# Side-chain variants of a minibinder against human VPS28

Our starting design was a 90-residue minibinder that laid its sheet across a helical face of human vacuolar protein sorting-associated protein 28 homolog (VPS28), with its own helix alongside.

Target sequence: MFHGIPATPGIGAPGNKPELYEEVKLYKNAREREKYDNMAELFAVVKTMQALEKAYIKDCVSPSEYTAACSRLLVQYKAAFRQVQGSEISSIDEFCRKFRLDCPLAMERIKEDRPITIKDDKGNLNRCIADVVSLFITVMDKLRLEIRAMDEIQPDLRELMETMHRMSHLPPDFEGRQTVSQWLQTLSGMSASDELDDSQVRQMLFDLESAYNAFNRFLHA

Starting binder: SSPYLEEWERPLLPTVYDNGEAEYSLVIFPDEDPDYLELFALGPDKDGEPKVEPFRIRRRDFSDSTRVVQATDEDGETVTLTFERPRRLR

The predicted pose of the binder on its target:
Amino acid sequence: MFHGIPATPGIGAPGNKPELYEEVKLYKNAREREKYDNMAELFAVVKTMQALEKAYIKDCVSPSEYTAACSRLLVQYKAAFRQVQGSEISSIDEFCRKFRLDCPLAMERIKEDRPITIKDDKGNLNRCIADVVSLFITVMDKLRLEIRAMDEIQPDLRELMETMHRMSHLPPDFEGRQTVSQWLQTLSGMSASDELDDSQVRQMLFDLESAYNAFNRFLHA
Amino acid sequence: SSPYLEEWERPLLPTVYDNGEAEYSLVIFPDEDPDYLELFALGPDKDGEPKVEPFRIRRRDFSDSTRVVQATDEDGETVTLTFERPRRLR
Repeated sequence: MFHGIPATPGIGAPGNKPELYEEVKLYKNAREREKYDNMAELFAVVKTMQALEKAYIKDCVSPSEYTAACSRLLVQYKAAFRQVQGSEISSIDEFCRKFRLDCPLAMERIKEDRPITIKDDKGNLNRCIADVVSLFITVMDKLRLEIRAMDEIQPDLRELMETMHRMSHLPPDFEGRQTVSQWLQTLSGMSASDELDDSQVRQMLFDLESAYNAFNRFLHA
Repeated sequence: SSPYLEEWERPLLPTVYDNGEAEYSLVIFPDEDPDYLELFALGPDKDGEPKVEPFRIRRRDFSDSTRVVQATDEDGETVTLTFERPRRLR
């Protein structure tokens, strides 16, 4: 049930009153309602994204909360824009002009398709992630298979450290850096054919599993 | 979790209303003044082109059951808005 009084003086202006009756409006239907509902959702997402960017600049939201929220909004944006895109609205720039949205920070996030906290070359980042995962698993599997000589383990740990170093998004204090660094130092005191003893193998496996779990939490944060 | 993300920085869900001449979809957003909300009505103008109309309403005057509310338009004039109860769809 809906009972309306005109929302503003400008809406439903009197220009069609004397000689024209409301019958001219009969083509309004469920499609028109859904069209404007879709536009309203897009409007809300873009405006919310702008507000979130401002909140991050003002330190009103933590980097991790900002990253999660911005990522969700970008997913919502893509879905909402797809529902709006058509003959009347062909681009987000046109949408913002028609609805008078002044949201330059949101536009940058949309253009880059990522939160500001997530850096840069997607191909390079994905490669680094795949390499880090592969190297953790390789070393842990070697240890489980009783492959424990210094010259069998050290090259993989060195590559793991170098790969983590290339990841600009990985926090400098990520615990895996210290873990791998400490084991590399231990290995540097060994001859190439020296083997880790049982205690060292158990400890290294535990340490690497902990670091790998922390890395996965970082990826999914 | 930041309270700014949950309440301060998110728009209210869009709503639909029909004033007997045209259908409008609403977006409701927090105002800088915590006693107020910003309300945006999206719908066609007289020529059928997309248009947005901004309003400012008292937060205390708006709820899920609200059908009539006094608002301030962008020219500062008091107007009466009438709309259907908000729906949270999609």

In the middle, binder V27, F29, F40 and L42 covered the target surface around A40, F43, A44 and K47. Binder S25 hydrogen-bonded to target Y36 and D37, while binder E49 and E74 formed salt bridges with target K98 and R100.

All structures and binding effects here are computed estimates that experiments would have to confirm. Each mutant was compared with its parent, the best design so far, and only an improvement was carried forward.

## D18->I, D73->V and E84->V

Relative to the parent, D18->I, D73->V and E84->V weakened the predicted association. Binder I18, on strand 1, reached target F2, G4 and I5, but neither valine found a steady partner. The binder shifted and lost both salt bridges, which may have contributed.

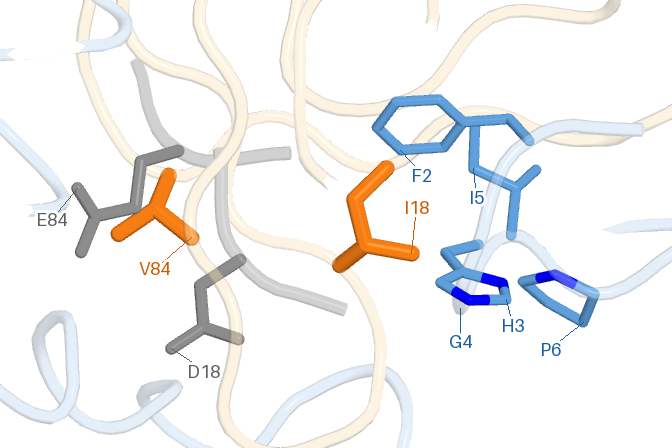
D18->I and E84->V are shown with target F2, G4 and I5, with old side chains gray, new ones orange and target residues blue. In every panel, a dashed line is a polar contact in that particular model; the discussion ignores those that don't recur across predictions.

## D18->I

The computed outcome for D18->I alone was a wash. Here neither side chain held the target steadily, so the previous loss probably involved the valines or the combination.

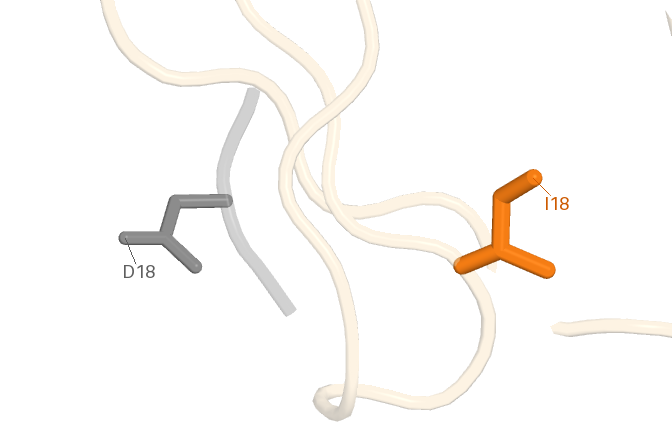
D18->I is shown with no target residue close enough to draw.

## G43->W

With G43->W in place, predicted binding stayed level. The strand 3 glycine had only grazed target Y36, whereas tryptophan lay against target K17, E19, L20 and L26. Binder V27 and L42 lost some central packing, perhaps cancelling any benefit.

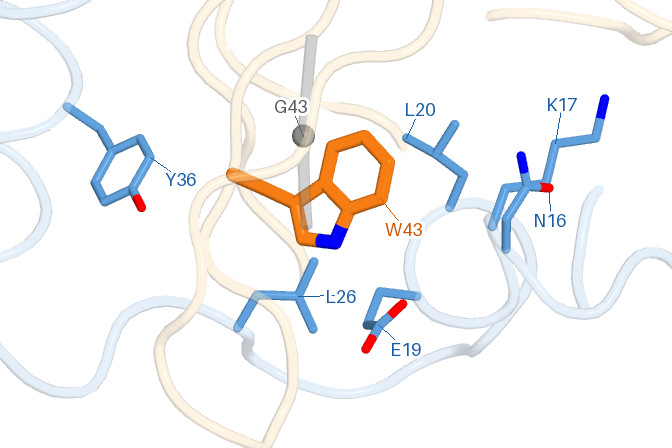
G43->W appears with target K17, E19, L20 and L26.

## R90->K

R90->K did not alter the modelled association. The swap kept the positive charge at the binder's tail, where neither residue had a lasting target contact.

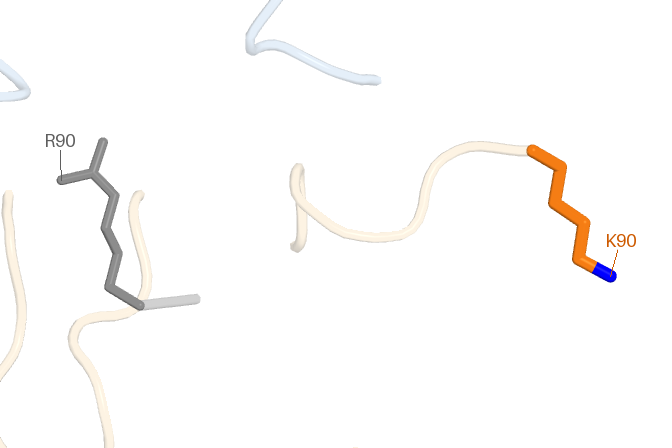
R90->K appears without any nearby target residue.

## A22->D, E23->D and S25->Q

For A22->D, E23->D and S25->Q, the prediction was a draw. Along binder strand 2, D22 skimmed the target, and the shorter D23 traded target R33 for L26 and Y27. Binder Q25 gave up serine's bonds to the target backbone but hydrogen-bonded to target Y27 and D37, plausibly an even exchange.

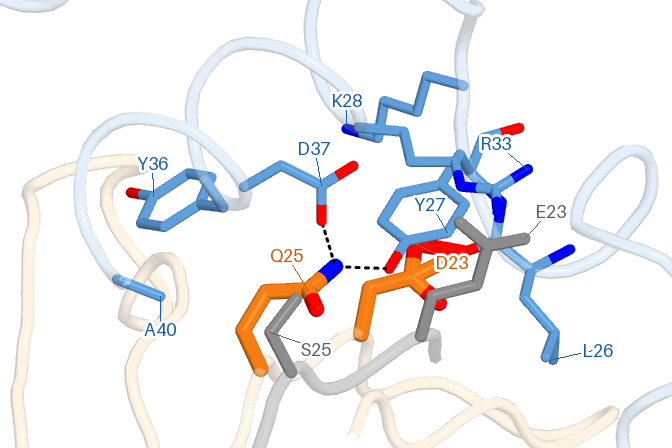
S25->Q and E23->D are shown with target Y27, R33, Y36 and D37.

## Y24->F, L42->F and R67->L

With Y24->F, L42->F and R67->L, predicted binding fell. Binder F24 newly met target G4, I5, V24 and L26, binder F42 added target Y36, and binder L67 stayed unengaged. However, binder V27 left target F43, and binder S25 lost the backbone of target Y36, suggesting a poorer central fit.

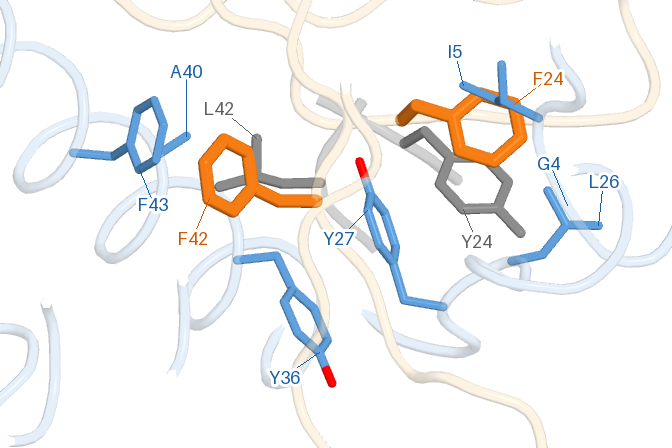
L42->F and Y24->F appear with target I5, L26, Y36 and F43.

## E9->R, N19->F and V52->Q

E9->R, N19->F and V52->Q left the expected association unchanged. On the binder's helix, R9 paired with target E65, and its loop residue F19 met target H3, G4 and L26. On strand 4, polar Q52 lost valine's contact with target F43, possibly offsetting those additions.

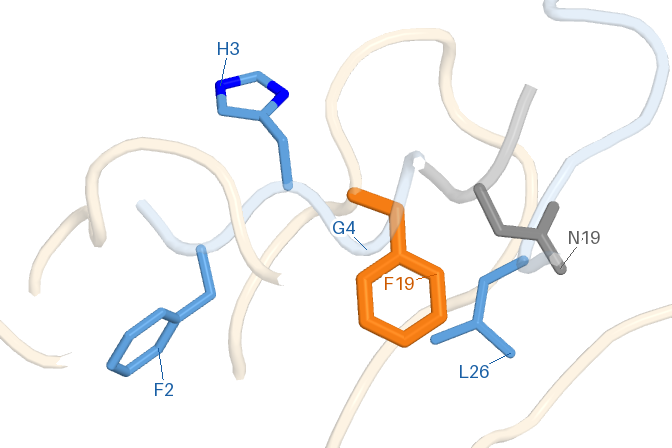
N19->F is drawn with target F2, H3, G4 and L26.

## K51->L

The modelled result for K51->L was a tie. Lysine on strand 4 had brushed target F99, while leucine met target K25 and L26 in a shifted pose. Elsewhere, the salt bridge to target K98 opened.

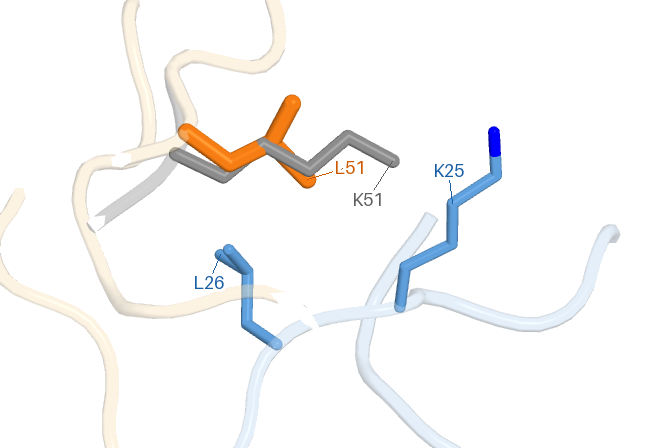
K51->L is shown beside target K25 and L26.

## E9->L, Y24->A and K46->E

With E9->L, Y24->A and K46->E, predicted binding rose slightly, and this mutant became the parent. Binder E9 had hardly reached target T48, whereas L9 rested on target A69, a natural nonpolar pairing. Binder A24 only grazed target Y27, and binder E46 had no steady partner. Better helix packing may have helped, but no mutation was tested alone.

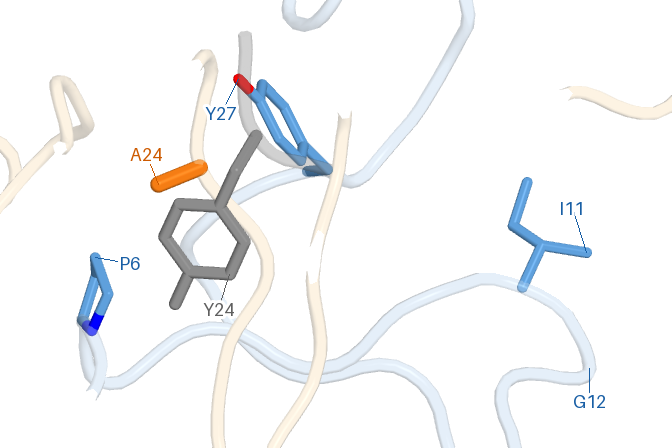
Y24->A appears with target P6, I11, G12 and Y27.

## W8->I, F29->M and K51->A

W8->I, F29->M and K51->A slightly strengthened the computed association, and all were kept. Binder position 8 moved from target T48 and A51 to A51 and L52. Binder M29 retained target K47 and exchanged target F43 and A44 for T48, while the binder's own A51 stayed marginal. Aliphatic chains may fit this target helix better than rigid rings.

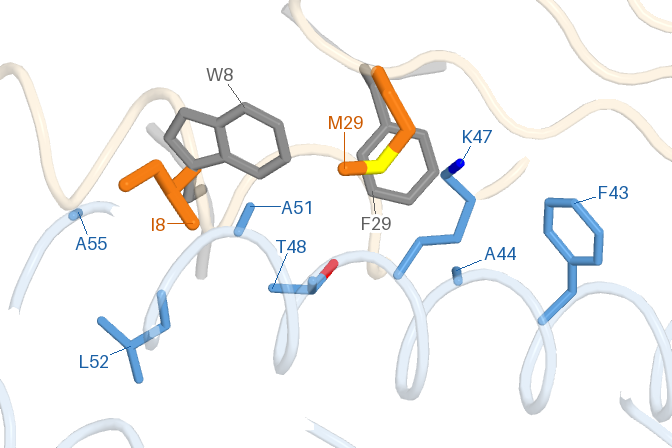
F29->M and W8->I are shown along target K47, T48, A51 and L52.

## L26->G

The predicted outcome for L26->G was a gain, giving us a new parent. This strand 2 leucine had no steady target contact, and glycine merely skimmed target A40. Yet binder V16, D18 and A22 now gathered around target F2. Removing the side chain may have made room for the target's N-terminal segment.

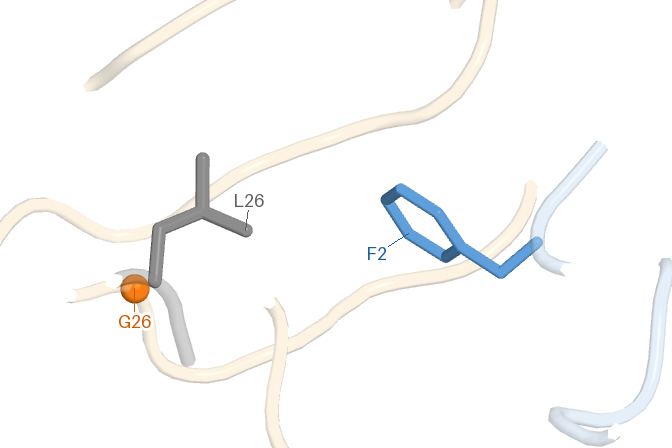
L26->G is shown with target F2.

## L5->I, E49->V and E74->R

With L5->I, E49->V and E74->R, modelled binding held steady. Binder I5 kept target V61 and swapped target E65 for L52. The other mutations removed the salt bridges to target K98 and R100, even setting a positive charge beside the latter, so those bridges probably contributed little here.

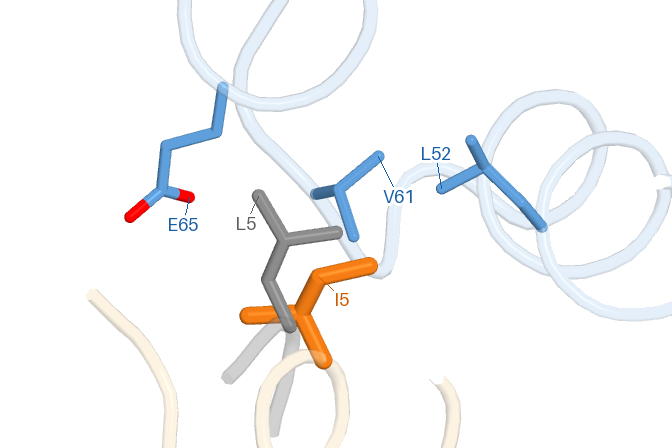
L5->I appears with target L52, V61 and E65.

## D18->P, L42->F and P44->R

D18->P, L42->F and P44->R did not move the predicted association. Binder P18 still touched target F2 but lost aspartate's hydrogen bonds, and binder F42 again added target Y36. Binder R44 kept target Y36 and paired with target E32, though repulsion from target K35 may have blunted that attraction.

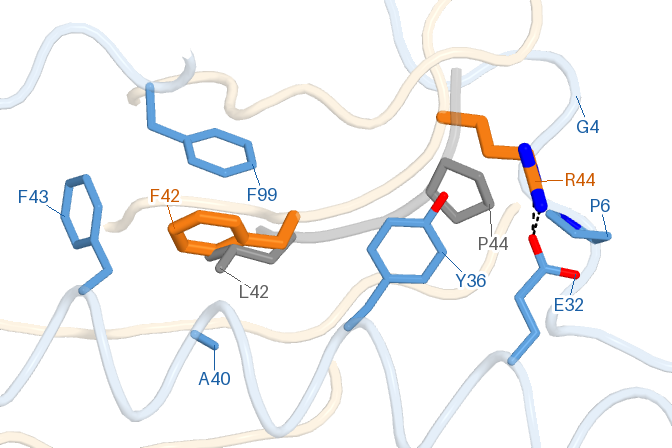
L42->F and P44->R are drawn with target E32, Y36, F43 and F99.

## I8->M, E21->Y and L42->M

For I8->M, E21->Y and L42->M, the computed result was even. The longer binder M8 extended from target A51 to L52 and A55, and binder Y21 engaged target H3 and A7, where glutamate had made little contact. Binder M42 lost target M39, so contacts were traded as well as added.

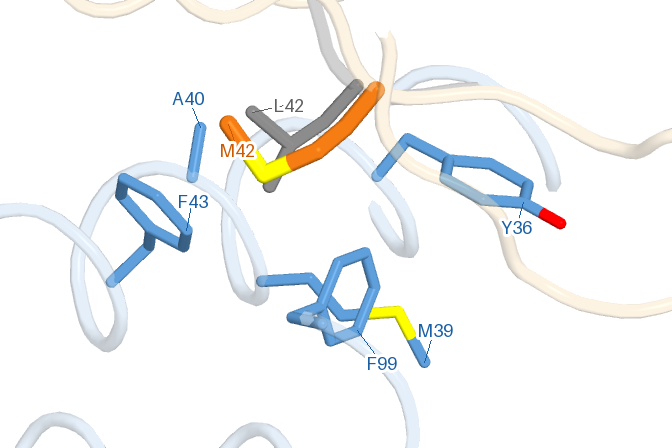
L42->M appears among target M39, A40, F43 and F99.

## D18->I, R85->G and R88->Y

With D18->I, R85->G and R88->Y, expected binding stayed flat. Binder I18 kept target F2 without the hydrogen bonds, G85 removed a positive binder charge near target R33, and binder position 88 remained unengaged. Less repulsion may have balanced the lost bonds.

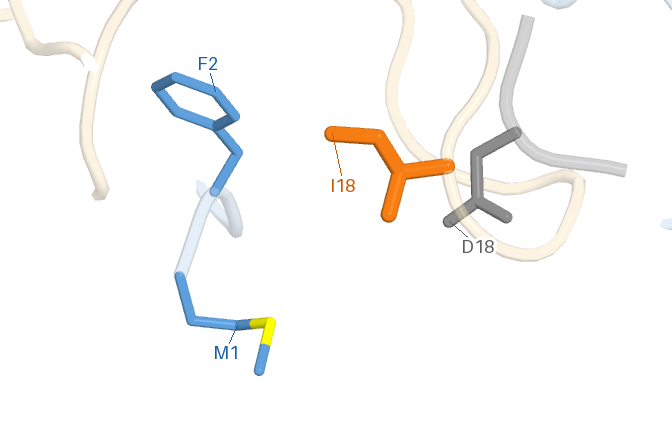
D18->I is shown beside target M1 and F2.

## E53->D

E53->D left the modelled association about the same. Glutamate on strand 4 had touched target F2 and hydrogen-bonded to the backbone of target H3. The shorter aspartate did neither, suggesting those contacts were replaceable.

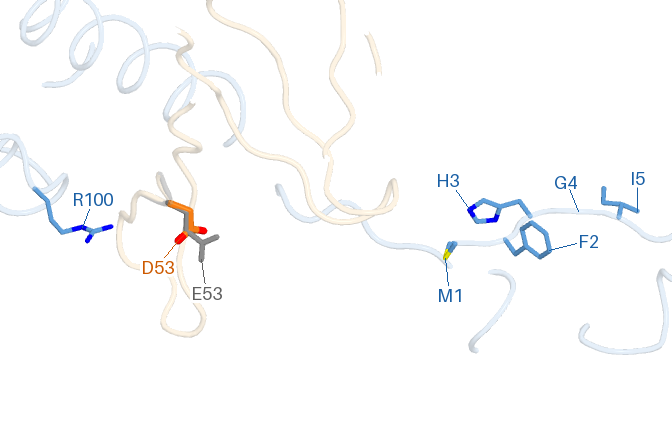
E53->D appears with target M1, F2, H3 and R100.

## S25->T, Y36->H and L42->M

The predicted outcome for S25->T, Y36->H and L42->M was a loss. Binder position 36 had no steady contact either way, and binder M42 kept leucine's partners. Binder T25 still bonded to target D37 but lost serine's bonds to the target backbone. Threonine's extra methyl may have crowded this spot, although its effect was not isolated.

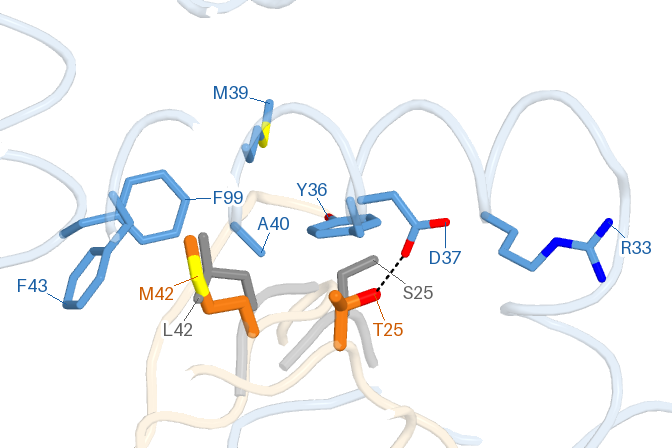
L42->M and S25->T are shown with target Y36, D37, A40 and F43.

## L13->I, Y17->H and F40->H

With L13->I, Y17->H and F40->H, computed binding stayed level. Binder positions 13 and 17 made little or no contact before or after. On strand 3, H40 preserved phenylalanine's contacts with target F43 and K47, so a more polar ring apparently sufficed.

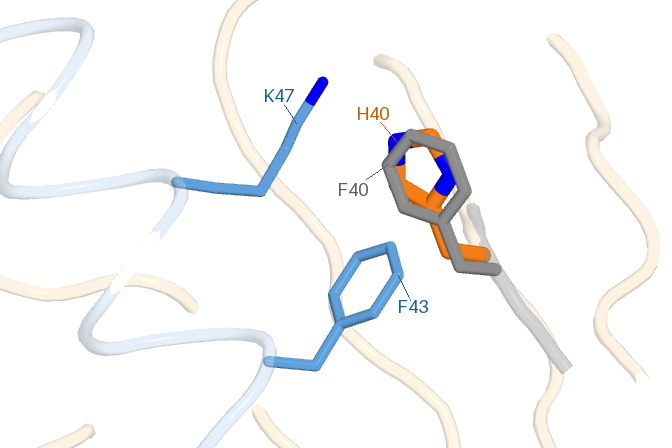
F40->H is drawn with target F43 and K47.

## S1->G, L5->T and E46->H

S1->G, L5->T and E46->H did not alter the predicted association. Binder position 1 stayed peripheral, and the smaller, polar T5 gave up leucine's packing against target V61 and E65. Binder H46 traded target P6 for I5, K17 and E22, perhaps compensating.

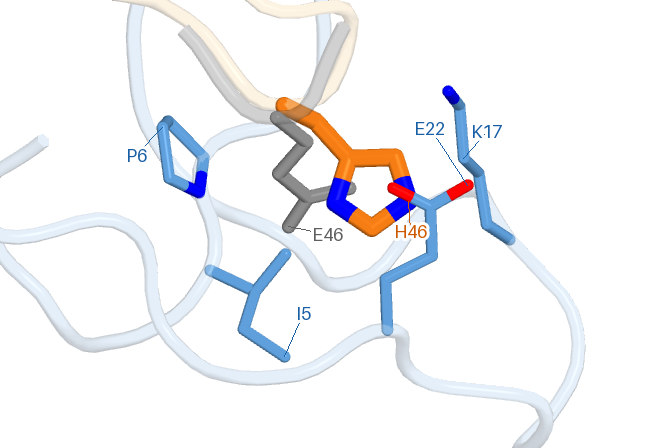
E46->H appears with target I5, P6, K17 and E22.

## What the target wants from a binder

The best design carried W8->I, E9->L, Y24->A, L26->G, F29->M, K46->E and K51->A. Its predicted binding was far better than the start's, and its interface was modelled with confidence.

Final binder: SSPYLEEILRPLLPTVYDNGEAEASGVIMPDEDPDYLELFALGPDEDGEPAVEPFRIRRRDFSDSTRVVQATDEDGETVTLTFERPRRLR

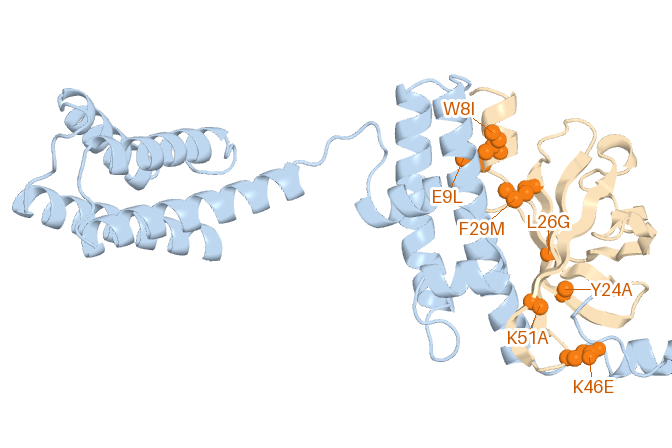
The final complex shows the target in pale blue and the binder in pale orange, with changed side chains as orange spheres.

The predictions favored a nonpolar center, with binder V27, F40, L42 and V52 covering target A40, F43 and F99, and binder M29 against target K47. Alongside it, they favored aliphatic side chains at binder helix positions 5, 8 and 9, facing target V61, A51 and A69. The clearest preference was for glycine at binder position 26, the only gain traced to one mutation. Together with alanine at 24, it probably let target F2 settle against the sheet, although individual contacts with F2 could be lost without predicted cost.

At binder position 25, the predictions favored keeping a small hydrogen-bond donor, serine, beside target Y36 and D37. Glutamine was tolerated in one combination, while threonine appeared in a weaker mutant. Phenylalanine and methionine at binder position 42 each appeared in both level and weaker mutants, giving no reason to replace leucine. Above all, the predictions favored avoiding bulk at binder position 26, and they did not reward new peripheral contacts bought at the expense of central packing.